# Designing a minibinder against a Microlunatus acetyltransferase

How can a small protein grip a surface where nonpolar patches lie among charged side chains? That is the problem posed by this site on a GNAT family acetyltransferase from Microlunatus.

Target sequence: MSVEVRVPRADEAEAVARCQLDCWRDAYAGLVDPARLGPSLDDVAANVERWHAILAGPARVRVAVEDGRLVGFATVRPGADGAPDHLAALYTRRAHWSTGLGQRLLDAVLGGAPATLRVFRDNERAVRFYARNGFVPDGYEGEEPHWGGVEIGMVRTGRSAHPR

Starting binder, 91 residues: MELREKPLAGFIEVSEKLAEELEKDKEKAKKFIKKTLKEYFKKKGIEIKESDIRKLSFFIDEYSVIWFEGEVKGYFPEDADVRNIIIEVKE

Co-folded model of the target and the binder:
């Protein structure tokens, strides 16, 4: 089946919000405290409002679409005043893990640009994925304030236009 | 310049301490955003009142970034784009 990676339309805030909640459930149900994750997954209206704000402003967003349904997305918050970009989100639904879709989303939203990110230390698949893409731990380690669990920071310097 | 009402959007990076304070008090957060935007526009030569910022909604993410949208009324150049506002506030 064909998956399209594209810029979301302004009227897709609810679709992206629901995709994000599904992706959080896929990724984090086994990694963080379910008593803390559950309320976040149930608050659809708040998440839709957040996505209206994200889509209205300067963030770069890409969605992955299969058969009219969103199956992944990525968000970059551009850096102020020459600071590196921040990869704020990169998710695919569980059925699309290990299919190359995450790579397509990363390339579409960030390319080879320098960037920072946070990732749960125990999310070993994601950590390996970012390492393959040139990210290295930056020394940050801390508890994620909403759900708990240990996050690490990672950083990448810029890459040439023609990676190997 | 002509008096115009424009869609407003962007984000403000703040310290973790300030983000925690603003998370606790939604009205304080709105006032902070409006004051910050007033100073942002003043540096660009555009005078606005805090009351000229309307329909403001926002959220604060886990990285101490305030994401906002709304509308602003003021004397703007015809081609001004006020949906790409990126501000860092150092504490």
């Amino acid at each position: 089946m064909s998956v399209e990676v594209r810029v979301p339309r302004a009227d897709e805030a609810e679709a992206v919000a629901r995709c994000q909640l599904d992706c959080w459930r896929d990724a984090y149900a086994g990694l963080v405290d379910p008593a803390r994750l559950g309320p976040s997954l149930d608050d659809v209206a708040a998440n839709v409002e957040r996505w209206h704000a994200i889509l209205a402003g300067p963030a770069r967003v890409r969605v992955a679409v299969e058969d009219g349904r969103l199956v992944g997305f990525a968000t970059v918050r551009p850096g102020a005043d020459g600071a590196p970009d921040h990869l704020a989100a990169l998710y695919t639904r569980r059925a699309h893990w290990s299919t190359g879709l995450g790579q397509r989303l990363l390339d579409a939203v960030l390319g080879g640009a320098p960037a920072t990110l946070r990732v749960f230390r125990d999310n070993e698949r994601a950590v390996r994925f970012y390492a393959r893409n040139g990210f290295v731990p930056d020394g940050y380690e801390g508890e994620e304030p909403h759900w708990g669990g240990v996050e690490i920071g990672m950083v990448r310097t810029g890459r040439s236009a023609h990676p190997r | 310049m002509e008096l115009r009402e424009k869609p407003l959007a962007g984000f403000i990076e703040v310290s973790e301490k300030l983000a925690e304070e603003l998370e606790k008090d939604k009205e304080k957060a709105k006032k902070f955003i409006k004051k910050t935007l007033k100073e942002y526009f003043k540096k660009k030569g555009i005078e606005i009142k805090e009351s000229d910022i309307r329909k403001l909604s926002f959220f604060i993410d886990e990285y101490s970034v305030i994401w906002f949208e709304g509308e602003v009324k003021g004397y703007f150049p015809e081609d001004a784009d006020v949906r790409n506002i990126i501000i860092e506030v150092k504490e």

All structures and changes in binding here come from computation, with none measured. Each mutant is made from, and compared with, the best design so far, called the working design. Mutations are always in the binder, and target residues are marked as such.

## 1. What follows from Y to A at position 63, W to R at 67 and E to R at 69?

The loop tyrosine rests on target R118. On the third strand, the tryptophan covers target I54, A59 and R77, while the glutamate meets target H52, A53 and A56, hydrogen bonding to the A53 backbone.

Computed binding goes down sharply, and no reliable complex emerges. Losing two rings and adding positive charge near target R77 could both hurt.

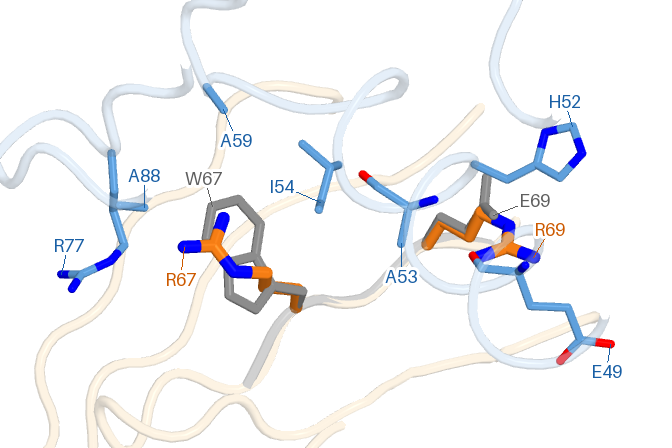
W to R at 67 and E to R at 69, overlaid on the earlier pose near target H52, A53, I54 and R77, with old side chains gray, new ones orange and target residues blue. In every panel, a dashed line is a polar contact in that particular model; the description keeps to bonds found in a majority of the models.

## 2. What does N to M at position 84 do?

This loop asparagine lies against target P58. The mutant is predicted to bind more weakly. Methionine touches the same proline, so the contacts do not explain the loss.

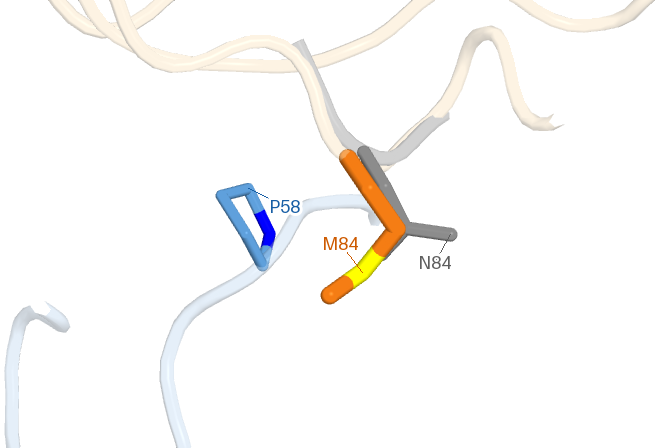
N to M at 84, beside target P58.

## 3. What about V to P at position 82?

This loop valine makes no lasting target contact. Predicted affinity rises, and the mutant becomes the working design. Proline makes none either, and binder N84 eases off target P58. The ring may stiffen the loop in a useful shape.

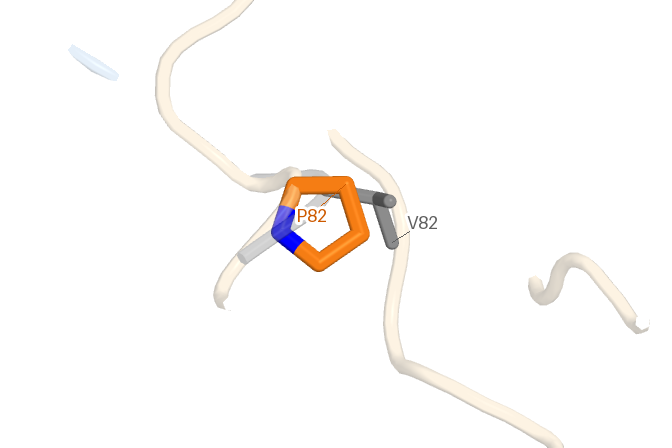
V to P at 82, with no target residue near enough to draw.

## 4. How does N to S at position 84 fare?

The asparagine now only grazes target P58. Computed binding is essentially unchanged, so the working design stays. Serine grazes it too, suggesting that the amide contributes little.

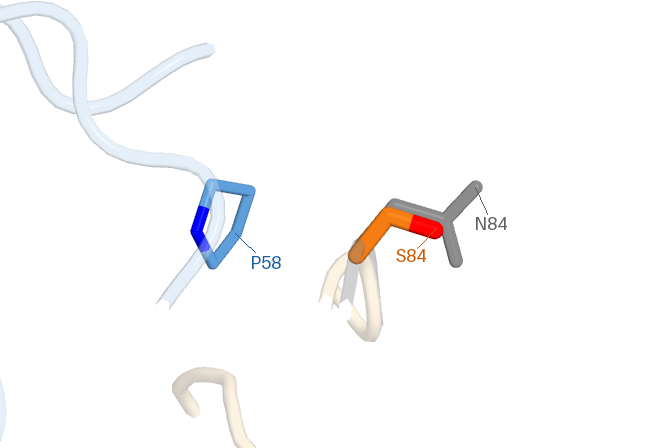
N to S at 84, beside target P58.

## 5. What comes of F to Y at position 11, T to K at 36 and Y to F at 63?

The first-strand phenylalanine sits on target P58, R77 and P78. The helical threonine has no regular partner, and the tyrosine touches target R118 and hydrogen bonds to target E151.

The mutant ranks worse. Binder Y11 trades packing on target P78 for a hydrogen bond to its backbone, the lysine finds no partner, and binder F63 loses steady contact. The missing hydroxyl at 63 is a plausible cause, though it is not tested alone.

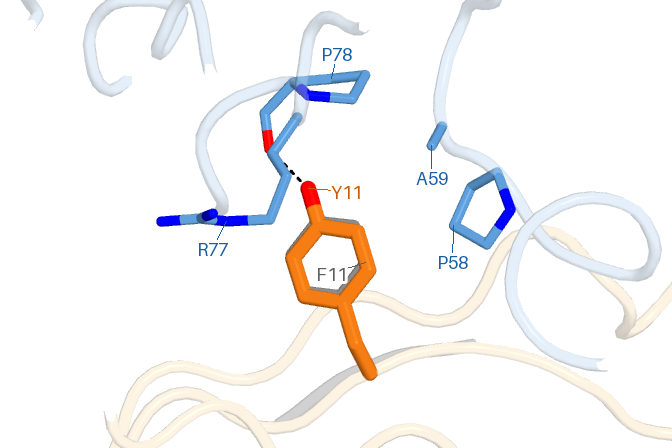
F to Y at 11, among target P58, R77 and P78.

## 6. What does E to D at position 62 do?

This loop glutamate touches target H146 and sits near the like-charged target E144. Predicted affinity holds about level, and the mutation is not kept. The shorter aspartate loses the histidine contact and probably faces the same repulsion.

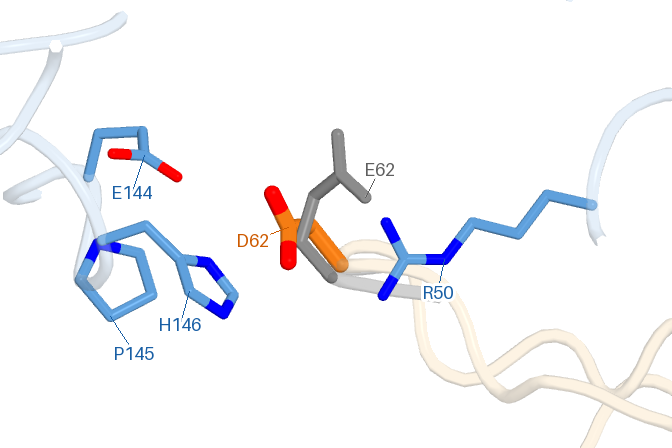
E to D at 62, near target E144 and H146.

## 7. What follows from F to E at position 59, V to D at 65 and I to Y at 86?

All three sit on strands. The phenylalanine covers target R50, A53 and I54, the valine meets target R77, and the isoleucine meets target P58, P78 and A80.

The mutant is predicted to bind far more weakly, with no dependable pose. Burying acids in place of nonpolar groups is probably costly, even near arginines, and tyrosine may crowd the prolines.

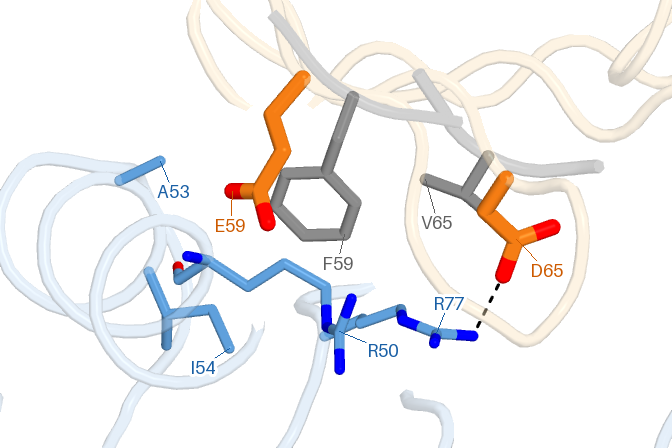
F to E at 59 and V to D at 65, near target R50, A53, I54 and R77.

## 8. How does E to Y at position 69 fare?

The glutamate currently lies on target A53 and A56. This mutant is predicted to bind more tightly and becomes the working design. Tyrosine covers both alanines and reaches target H52. An uncharged ring likely suits these methyl groups better than a carboxylate does.

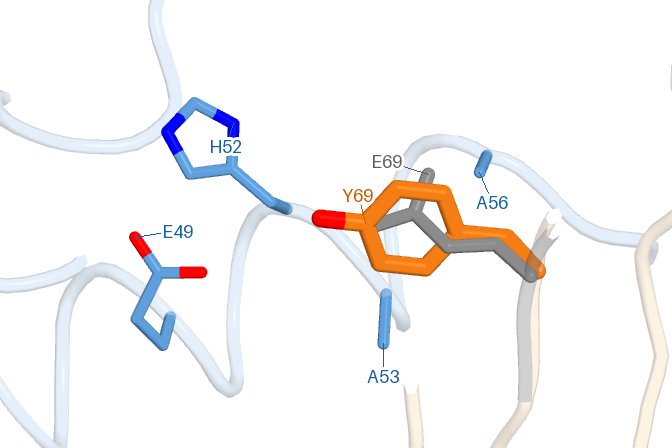
E to Y at 69, by target H52, A53 and A56.

## 9. What comes of Y to Q at position 63, N to D at 84 and I to N at 85?

The tyrosine engages target R118 and E151, while the asparagine and the fourth-strand isoleucine only brush target P58.

Predicted affinity falls steeply, and the binder cannot be placed reliably. Losing the ring may weaken the interface, and a polar residue at 85 may unsettle the strand.

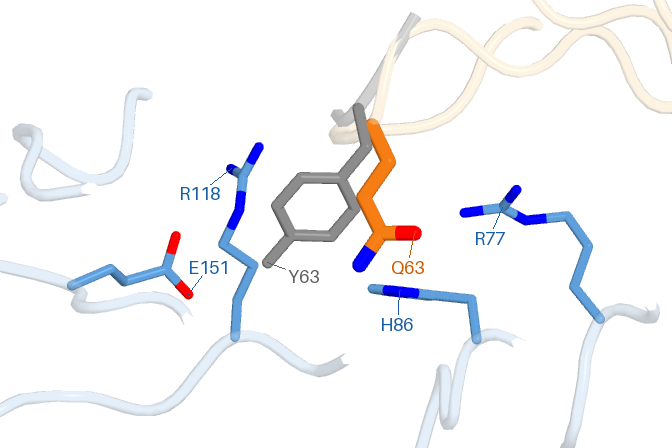
Y to Q at 63, overlaid on the earlier pose near target R118 and E151.

## 10. What follows from E to K at position 16, E to P at 62 and N to S at 84?

The helical glutamate at 16 has no regular partner. The one at 62 now forms a salt bridge with target R50 but remains near target E144, and the asparagine skims target P58.

Computed binding goes up, and all three mutations join the working design. The proline settles on target P145 and H146, while binder Y63 gains packing on those two and on target E151. Contacts at 16 and 84 are unchanged. Proline may shape the loop and relieve repulsion, but the gain belongs to the combination.

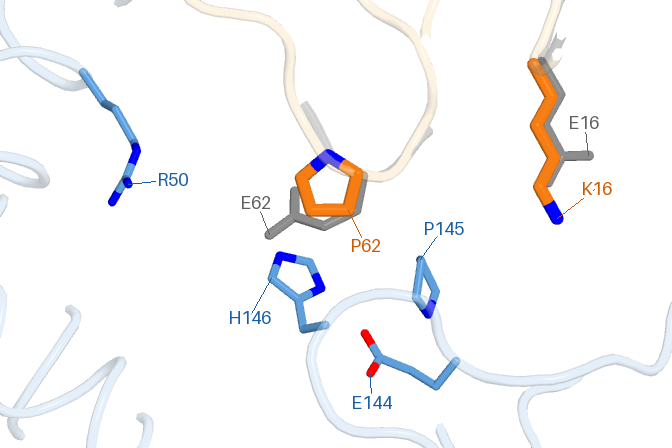
E to P at 62 and E to K at 16, with target R50, E144, P145 and H146.

## 11. What about F to Y at position 59, Y to M at 69 and R to E at 83?

The phenylalanine covers target R50, A53 and I54, and the tyrosine covers target H52, A53 and A56. The loop arginine brushes target A56, G57 and P58.

The mutant ranks much worse. Methionine and glutamate keep their predecessors' contacts, but binder Y59 retains only target R50. Its hydroxyl may fit poorly on the nonpolar patch, though the charge reversal at 83 could also matter.

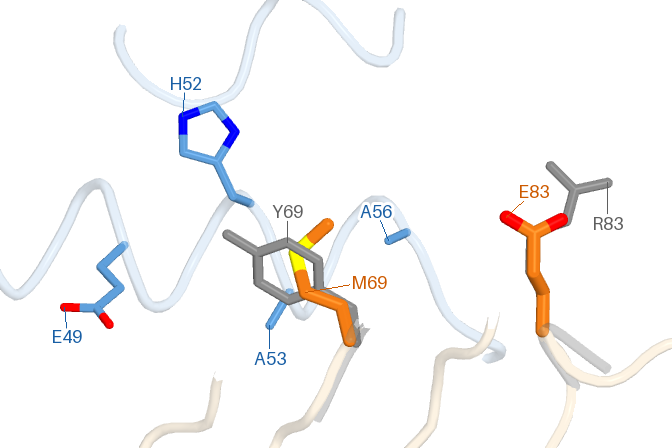
Y to M at 69 and R to E at 83, with target H52, A53 and A56.

## 12. What comes of A to L at position 9, S to Q at 84 and I to T at 86?

The first-strand alanine meets target A56, the serine skims target P58, and the isoleucine lies on target P58, P78 and A80.

Computed binding drops heavily, leaving no trustworthy pose. Leucine may be too bulky, or threonine too small and polar for the prolines.

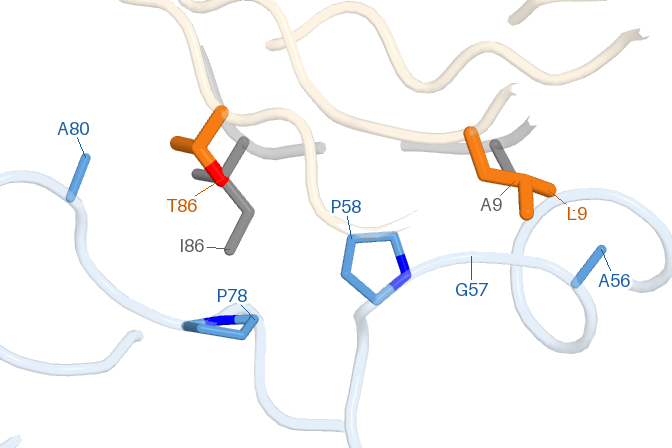
I to T at 86 and A to L at 9, near target A56, P58, P78 and A80.

## 13. What does R to Y at position 83 do?

The arginine only lightly touches target A56, G57 and P58. The mutant is predicted to bind much more weakly. Tyrosine makes no lasting contact, but losing such faint touches hardly explains so large a drop.

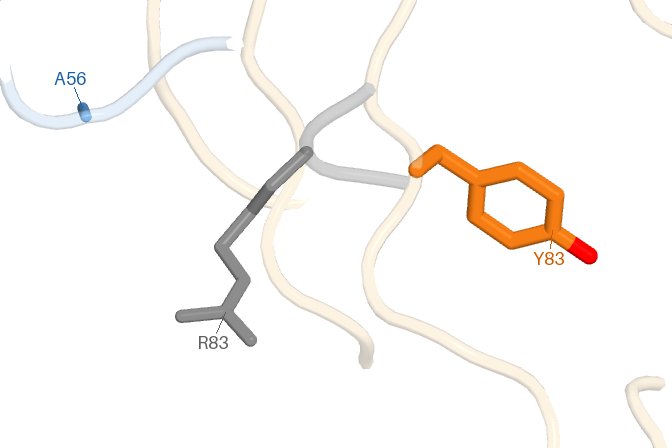
R to Y at 83, near target A56.

## 14. How does Y to L at position 69 fare?

The tyrosine spans target H52, A53 and A56. The mutant ranks about the same, and tyrosine stays. Leucine gives up the histidine but keeps both alanines, suggesting that nonpolar cover of the alanines matters most.

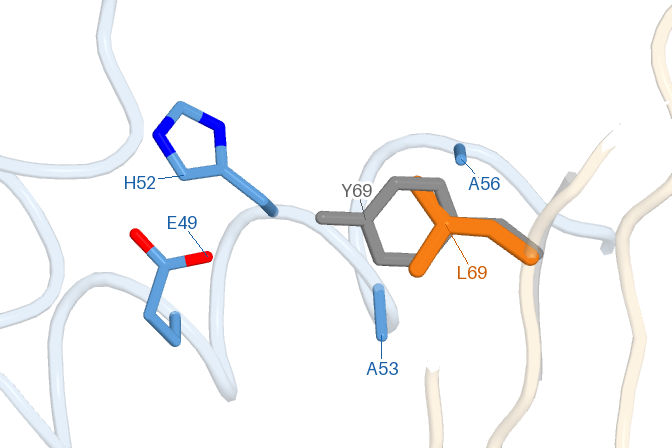
Y to L at 69, by target H52, A53 and A56.

## 15. What follows from F to Y at position 11, P to R at 62 and Y to F at 63?

The phenylalanine sits on target P58, R77 and P78, and the proline on target P145 and H146. The tyrosine packs against target R118, P145, H146 and E151, hydrogen bonding to the last.

Predicted affinity falls. Binder Y11 again bonds to the target P78 backbone, and the arginine forms salt bridges with target E144 and E151, but binder F63 keeps only target R118. The new polar contacts apparently cannot repay what is lost.

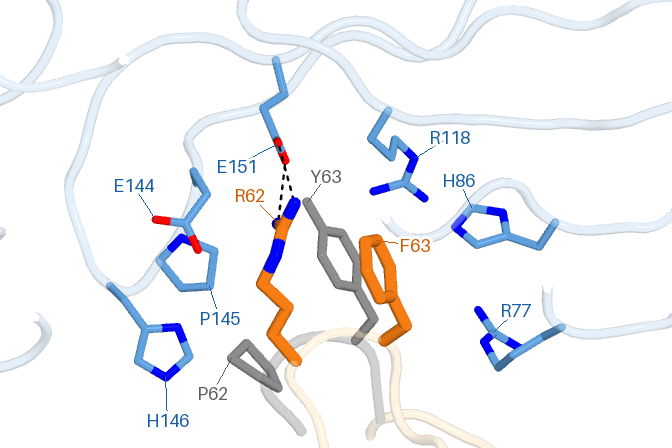
Y to F at 63 and P to R at 62, near target R118, E144, H146 and E151.

## 16. What about P to H at position 62?

The proline rests on target P145 and H146. Computed binding goes down. Histidine keeps only target P145, and binder Y63 loses its packing on target P145, H146 and E151. This suggests that proline helps position its neighbor.

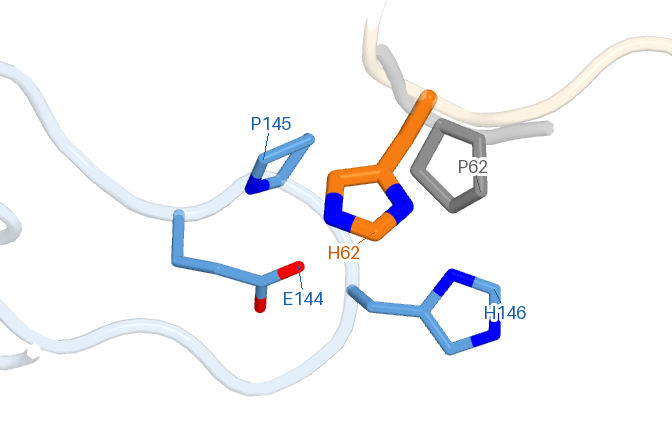
P to H at 62, by target P145 and H146.

## 17. What comes of Y to N at position 63, Y to W at 69 and I to L at 85?

The tyrosine at 63 engages target R118, P145, H146 and E151, and the one at 69 spans target H52, A53 and A56. The isoleucine brushes target P58.

The mutant ranks far worse and yields no credible pose. Losing the ring at 63 is a likely contributor, although the other mutations may share the cost.

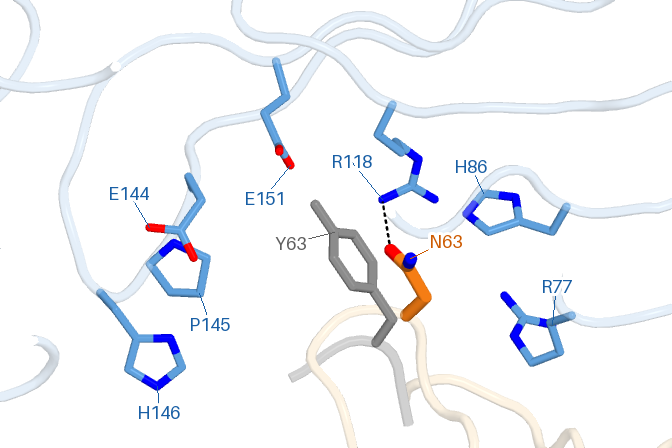
Y to N at 63, near target R118, P145, H146 and E151.

## What this target wants from a binder

The best design is mutant 10, which ranks far better than the start and has a confidently predicted interface. It carries E to K at 16, E to P at 62, E to Y at 69, V to P at 82 and N to S at 84.

Final sequence: MELREKPLAGFIEVSKKLAEELEKDKEKAKKFIKKTLKEYFKKKGIEIKESDIRKLSFFIDPYSVIWFYGEVKGYFPEDADPRSIIIEVKE

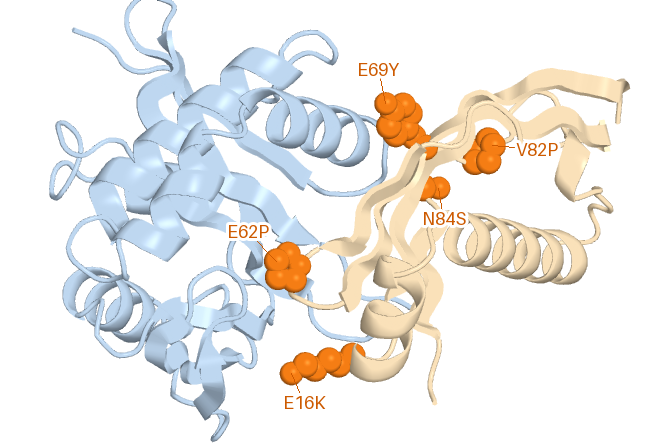
The final complex, with the target pale blue, the binder pale orange and side chains that differ from the start as orange spheres.

The predictions favor a largely nonpolar sheet. Binder A9, F59 and either Y or L at 69 cover the target helix around A53 and A56. Binder F11, V65, W67 and I86 pack across the target surface around P58, R77 and P78, and binder E13 forms a salt bridge with target R77. Apart from 69, these positions are changed only in combination or not at all, so their individual needs remain inferences.

In the binder's loops, the predictions favor proline at 62 beside tyrosine at 63, whose hydroxyl reaches target E151, along with proline at 82, arginine at 83 and a small polar residue at 84. They argue against histidine at 62, tyrosine at 83 and methionine at 84, and, less directly, against replacing the tyrosine at 63 or putting charges into the sheet's nonpolar contacts.